Nanobody substitutions against a DUF2493 protein

The target is a DUF2493 domain-containing protein from Bacillota: MKVAVIGSRSLHINIAPFLPPETTMLISGGASGIDRQAEICARANHIPIRVFLPDYRRYPPKIAPLLRNQQIVAACDLVLAIWDGRSRGTKYTIEYAQKIGKPVDLRLFTHMSGSKSWSK

The starting nanobody, numbered sequentially along its chain, is: DVQLQESGGGSVQAGGSLTLSCTASGLNFALSINGWYRQAPGKERELIATILPLGITDYKDSVQGRFIITRDNTGDNTKSTVTLQMNRLKPEDTAVYYCNTERVENPPQTWGQGTRVTVSS

Co-folded model of the target and the binder:
């Protein structure tokens, strides 16, 4: 099973406990946060990883990361989404996966401290 | 193969409006990246408007606020239309306009033949 690991740049959660036992490859976007945790997890557990990067030569900054995320969703069997509930790129990717019928395992992590501060 | 057909070009006075259309058969535009490009004489082709799945749009600064990209995907997904509404046209908007479609998992891009827009002062 190829698992796309997507999520918020603000989150730094060990993603290994959320992976299905039948996982054979990770797919990541090469950004910070959850994308970085996927690379760390792949190395620590000897899982192959494929990284997709935005094409800023072809597309504007608003568009290129979203298109990269669509490529990630298209290449996987399952989307594992680790989301802070606020990042718009992760929201878009979840909605895109749902629209094309790709299975999504959503794990929501909100940091609430009694103020409006959020982890970045 | 997917075929794109562009229409709606022509001549208009400065300050006028035109609507360009791009129609495809056998393609679900809801899952495609669609763009409008233009090429003025002696210039490189430039991307001026983009629409993504789920309806996110982006515009080049020179057309922002004047041009509107929309997409209509009827329920059977066998015929789709992408539209460029062009308002407050300027002589600098004179170009051949091309529509484009690309599927995320299966490039290459597919292009129309172009439609000429001429804006007179």

All structures and binding outcomes here are computed predictions, and none has been checked by experiment.

1. Binder residue E102, in CDR3, forms a salt bridge with target R58 and a hydrogen bond with target Y59. Does E102->W push the predicted affinity up or down?

Prediction: Down. The tryptophan lies against target Y59, P60, I63 and L67, and binder L31 reaches target Y96, but both polar links are gone. The added nonpolar contact probably cannot repay their loss, and the starting design stays.

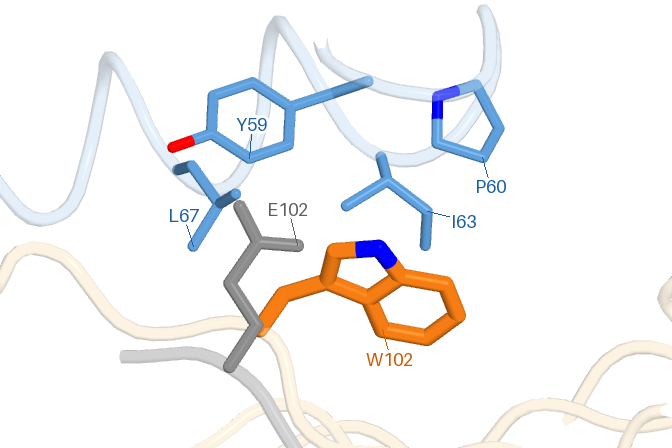
E102->W near target Y59, P60, I63 and L67, with the old binder overlaid on the new pose, the old side chain gray, the new one orange and target residues blue. In every panel, a dashed line is a polar contact in that particular model; the text goes by what most predictions agree on, which may be fewer bonds.

2. Binder L52, in CDR2, sits among target I63, L66, L67 and Y92. Is the target expected to be bound less tightly after L52->E?

Prediction: Yes, less tightly. The glutamate keeps target L66 and Y92 and hydrogen-bonds to Q70 and Y92, but leaves I63 and L67. Binder L47 and I56 also pick up target P60 and K62, respectively. Placing a charge in this hydrophobic patch likely costs more than these gains return, so L52 remains.

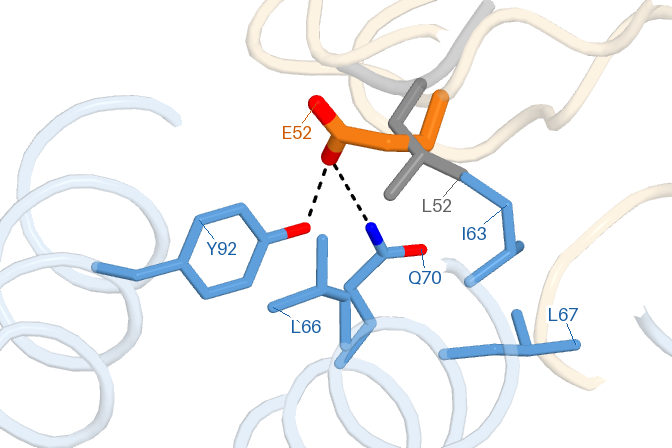
L52->E with target I63, L66, L67, Q70 and Y92.

3. Binder V104, in CDR3, rests against target Q70 and Q71. Is the nanobody improved by V104->L?

Prediction: It appears not; modelled binding worsens. The leucine keeps target Q70 but trades Q71 for A74. The shorter, branched valine may fit this helix surface better, and it is retained.

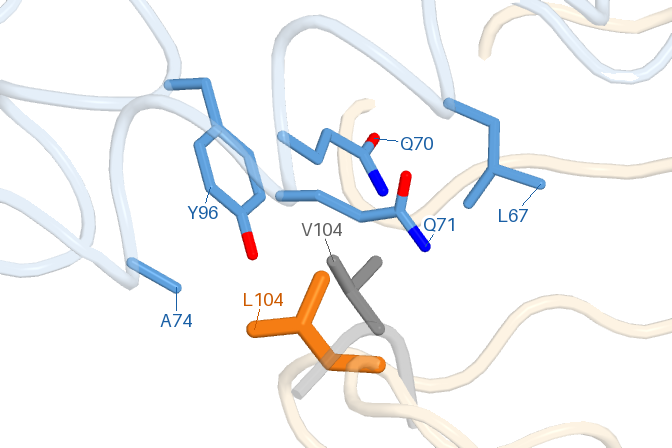
V104->L with target L67, Q70, Q71, A74 and Y96.

4. Binder I56, in CDR2, touches target L66 and Y92, while binder E105, in CDR3, has no lasting partner on the target. Which way does I56->V + E105->V move the computed affinity?

Prediction: Neither direction, it seems. Binder V56 keeps the same partners, and V105 only grazes target A74. Both substitutions may be tolerated, although opposing effects could cancel. Neither is carried forward.

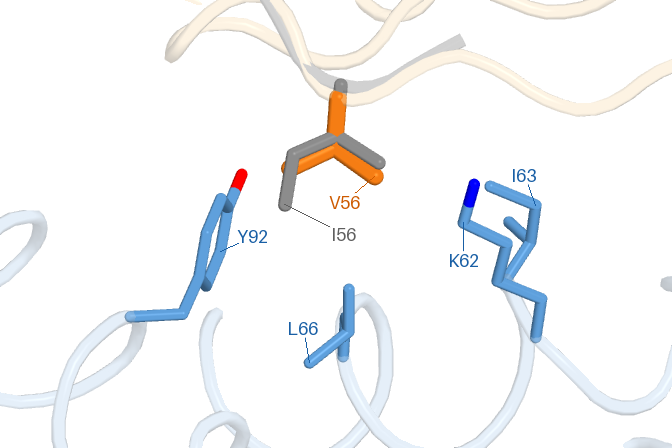
I56->V with target K62, I63, L66 and Y92.

5. Binder L54, in CDR2, nestles among Y92, E95, Y96 and K99 of a target helix. Will the modelled grip loosen after L54->Q?

Prediction: Yes, by a large margin. The glutamine hydrogen-bonds to target Q70 but keeps only Y96 of the former partners. New backbone hydrogen bonds, from binder P53 to target K99 and binder V104 to target Q71, do not rescue the mutant. Leucine probably suits the tyrosine rings and neighbouring carbon chains much better than a polar amide does, and it stays.

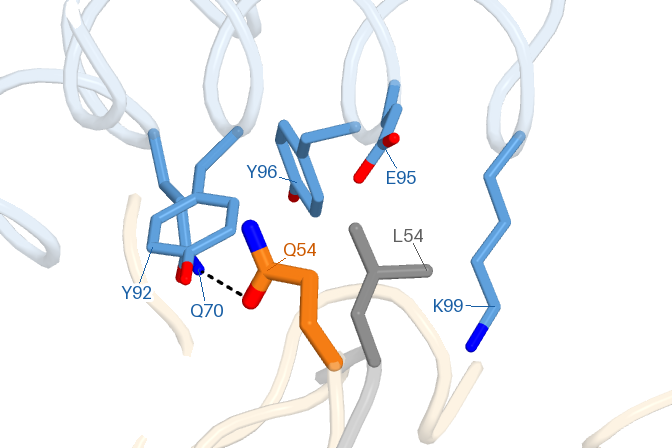
L54->Q with target Q70, Y92, E95, Y96 and K99.

6. Neither binder F29, in CDR1, nor binder P107, in CDR3, touches the target consistently. Does F29->Y + P107->G make a better nanobody?

Prediction: It appears so, and this mutant becomes the best design so far. Neither new residue has a regular target partner, but the backbone of binder A30 gains a hydrogen bond to target Y96, while binder L52 loses target L67. The loops may settle differently, though neither substitution can be credited alone.

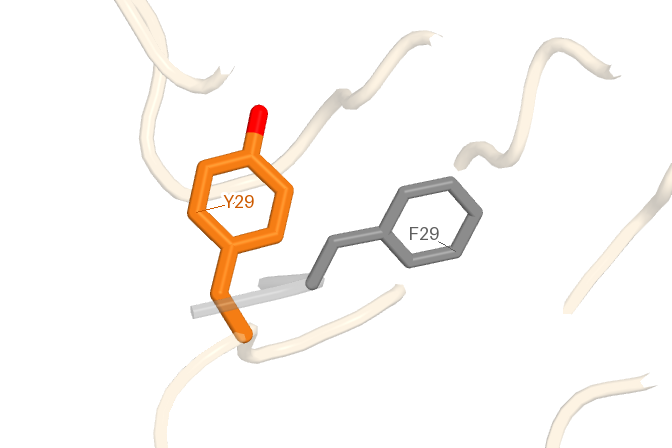
F29->Y, with no target residue near enough to draw.

7. In the best design so far, binder E102 still pairs with target R58 and Y59. Would you expect E102->F to raise or lower the predicted affinity?

Prediction: It lowers it. The phenylalanine meets only target L67, and the hydrogen bond from binder A30 to target Y96 disappears. A nonpolar ring cannot reproduce the carboxylate's bonds, which likely explains the decline. E102 is kept.

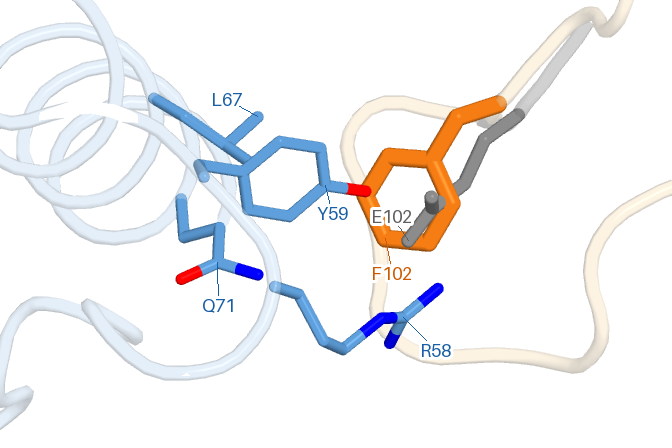
E102->F with target R58, Y59, L67 and Q71.

8. Binder P53, in CDR2, leans on target Q70 and Y96. Is the target predicted to be held less tightly after P53->A?

Prediction: No, more tightly, and the substitution is adopted. The alanine keeps target Y96 and gives up Q70, so the contacts do not explain the gain. Removing the proline ring may let the loop sit more comfortably.

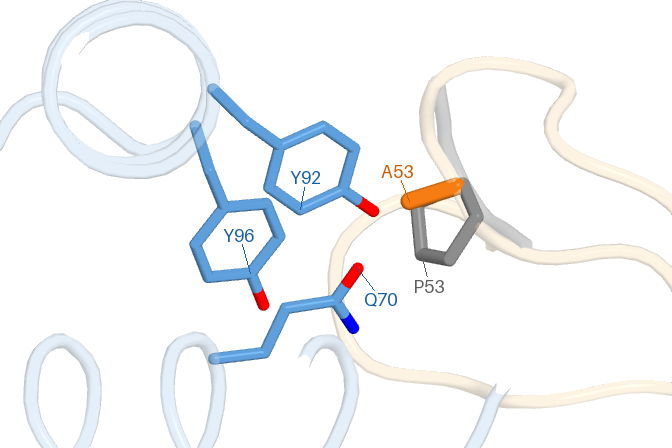
P53->A with target Q70, Y92 and Y96.

9. Binder I33, in CDR1, now contacts target Y59 and L67. Is the best design so far improved by I33->V?

Prediction: It seems so, and V33 is carried forward. The valine has the same partners, so no new contact accounts for the result. Being one carbon smaller may ease crowding while preserving the hydrophobic fit.

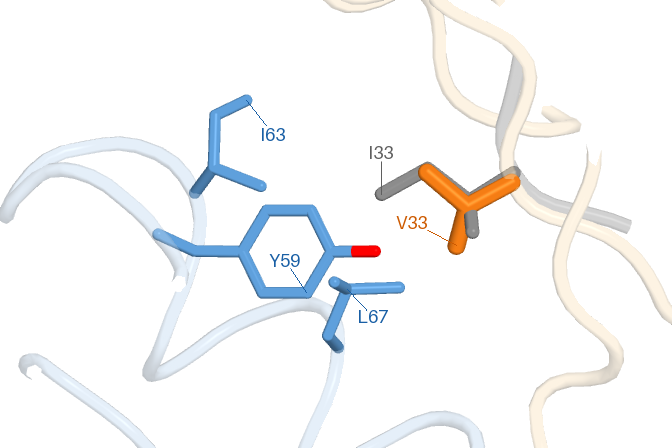
I33->V with target Y59, I63 and L67.

10. With binder A53 and V33 in place, E102 retains its bonds to target R58 and Y59. Does E102->F send the computed affinity up or down in this setting?

Prediction: Down. Again the ring reaches only target L67. Binder V33 and L47 both lose target Y59, and binder V104 loses a backbone hydrogen bond to target Q71. The glutamate, which stays, may help position target Y59 for other binder residues.

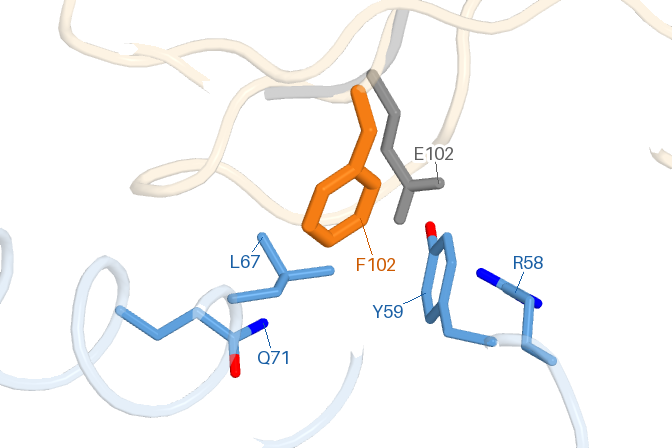
E102->F beside target R58, Y59, L67 and Q71.

11. Binder N106, in CDR3, only brushes target Q71. Will modelled binding be weaker after N106->R?

Prediction: No, about equally strong. The arginine finds no stable partner, although binder E102 adds close contact with target R58. This peripheral position seems to contribute little, and the substitution is not kept.

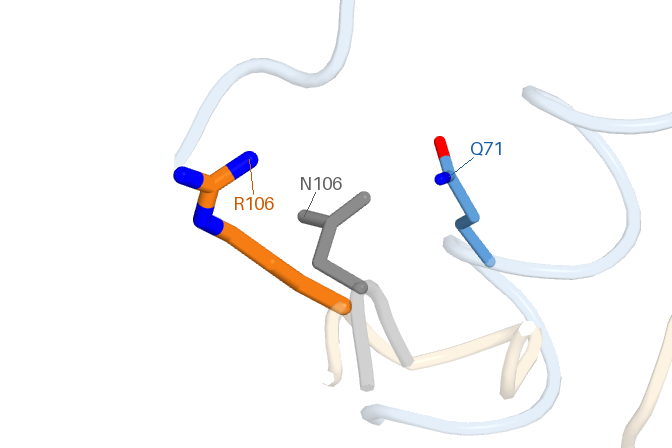
N106->R with target Q71.

12. Binder P108, in CDR3, makes no sustained contact with the target. Does the nanobody benefit from P108->V?

Prediction: It appears to, and this mutant is now the best design so far. The valine does not engage the target either. Binder E102 adds close contact with target Y59, while the backbone of binder V104 loses its hydrogen bond to target Q71. The benefit is probably indirect, perhaps through the shape of CDR3.

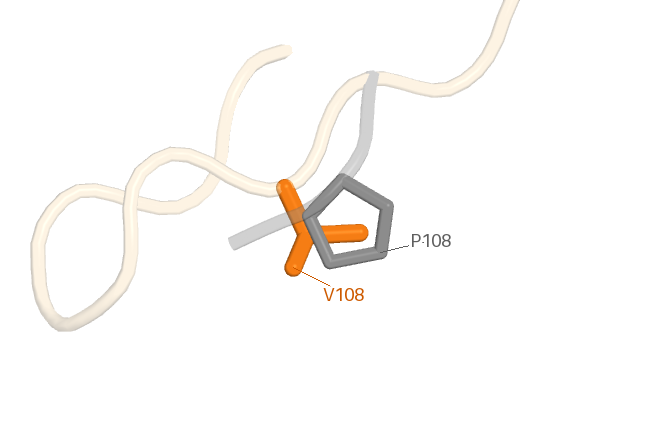
P108->V, with no target residue within drawing distance.

13. Binder E102 bonds to target R58 and Y59, and binder V104 lies against target Q70 and Q71. In which direction does E102->L + V104->Y shift the predicted affinity?

Prediction: Downward, so neither is kept. Binder Y104 spreads over target L67, Q70, Q71 and Y96 and hydrogen-bonds to Q70, but binder L102 merely touches target Y59. Binder Y29 loses the contact and hydrogen bond it has by now formed with target K99, and binder V33 loses target Y59. The missing salt bridge is a plausible cause, but the two effects cannot be separated.

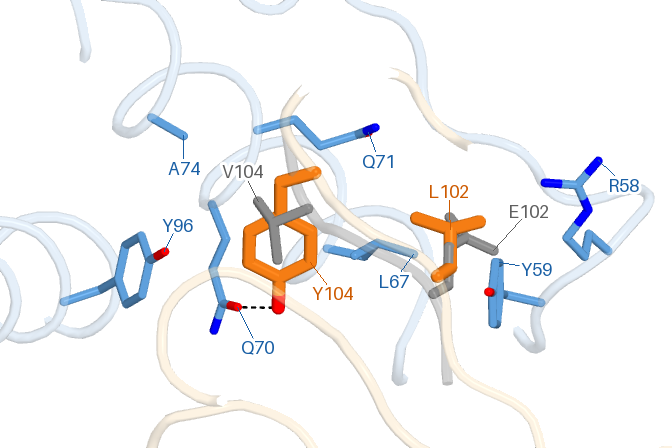
E102->L + V104->Y with target R58, Y59, L67, Q70, Q71, A74 and Y96.

14. Binder D58, in CDR2, sits against target P60, K62 and I63. Should we expect the target to be bound less tightly after D58->L?

Prediction: Yes, far less tightly. The leucine has the same neighbours, but the backbone hydrogen bond from binder T57 to target K62 breaks. Binder I56 also loses target L66, and binder V33 loses target Y59. The aspartate's negative charge may complement the target lysine and steady this stretch of CDR2, so D58 remains.

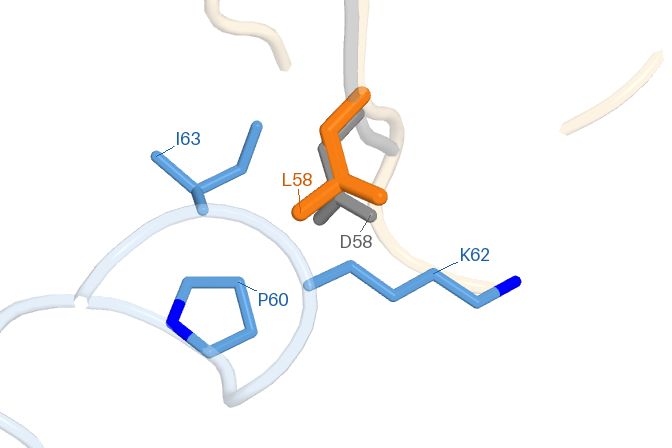
D58->L with target P60, K62 and I63.

15. Binder E102 still forms its salt bridge with target R58, and both touches and hydrogen-bonds to target Y59. Is the best design so far improved by E102->W?

Prediction: It appears not; modelled binding worsens greatly, and the mutant is dropped. The tryptophan contacts target L67 and Q71 instead. Binder L52 regains target L67, but binder V33 and T50 lose target Y59 and I63, respectively. The lost polar bonds and the added bulk probably both contribute.

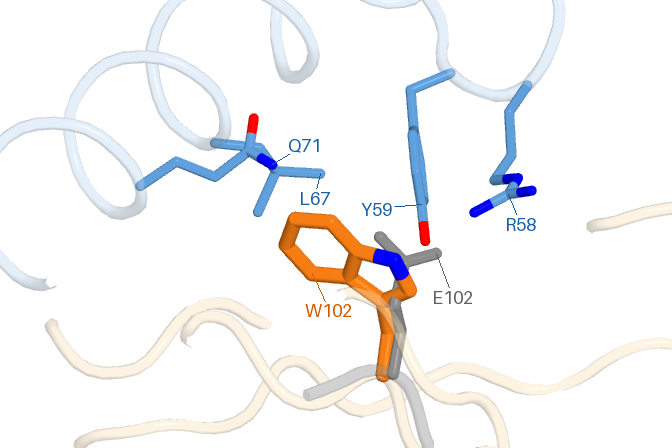
E102->W with target R58, Y59, L67 and Q71.

The best design overall carries F29->Y + I33->V + P53->A + P107->G + P108->V. It is predicted to bind far better than the starting nanobody, with a confidently modelled interface. Its sequence is: DVQLQESGGGSVQAGGSLTLSCTASGLNYALSVNGWYRQAPGKERELIATILALGITDYKDSVQGRFIITRDNTGDNTKSTVTLQMNRLKPEDTAVYYCNTERVENGVQTWGQGTRVTVSS

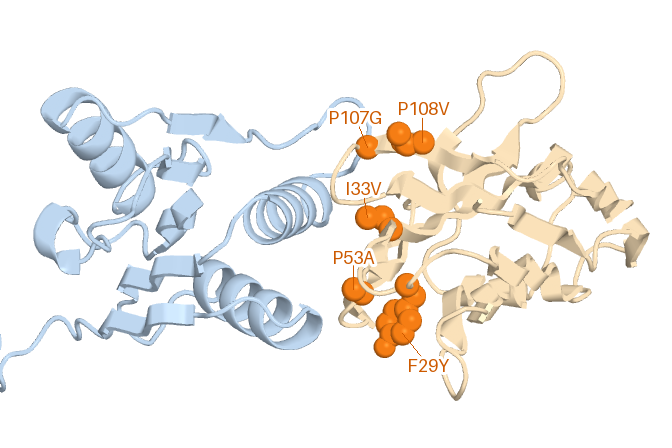
The final complex, with the target pale blue, the binder pale orange and the side chains that differ from the start as orange spheres.

What does this target want from a binder? The predictions favor a hydrophobic centre with acidic residues beside it. In CDR2, binder L52 covers target I63 and L66, binder L54 fits among target Y92, E95, Y96 and K99, and binder I56 spans target L66 and Y92. Binder E102 supplies a carboxylate for target R58 and Y59, while binder D58 sits by target K62, which the backbone of binder T57 hydrogen-bonds. In CDR1, binder Y29 and the A30 backbone add hydrogen bonds to target K99 and Y96, respectively.

The predictions also favor compact side chains at binder V33, A53 and V104, and valine over proline at binder position 108, with Y29 and G107 supported only as a pair. They argue against putting polar side chains at binder positions 52 and 54, or hydrophobic ones at 58 and 102, even when the replacement keeps its neighbours or gains new ones.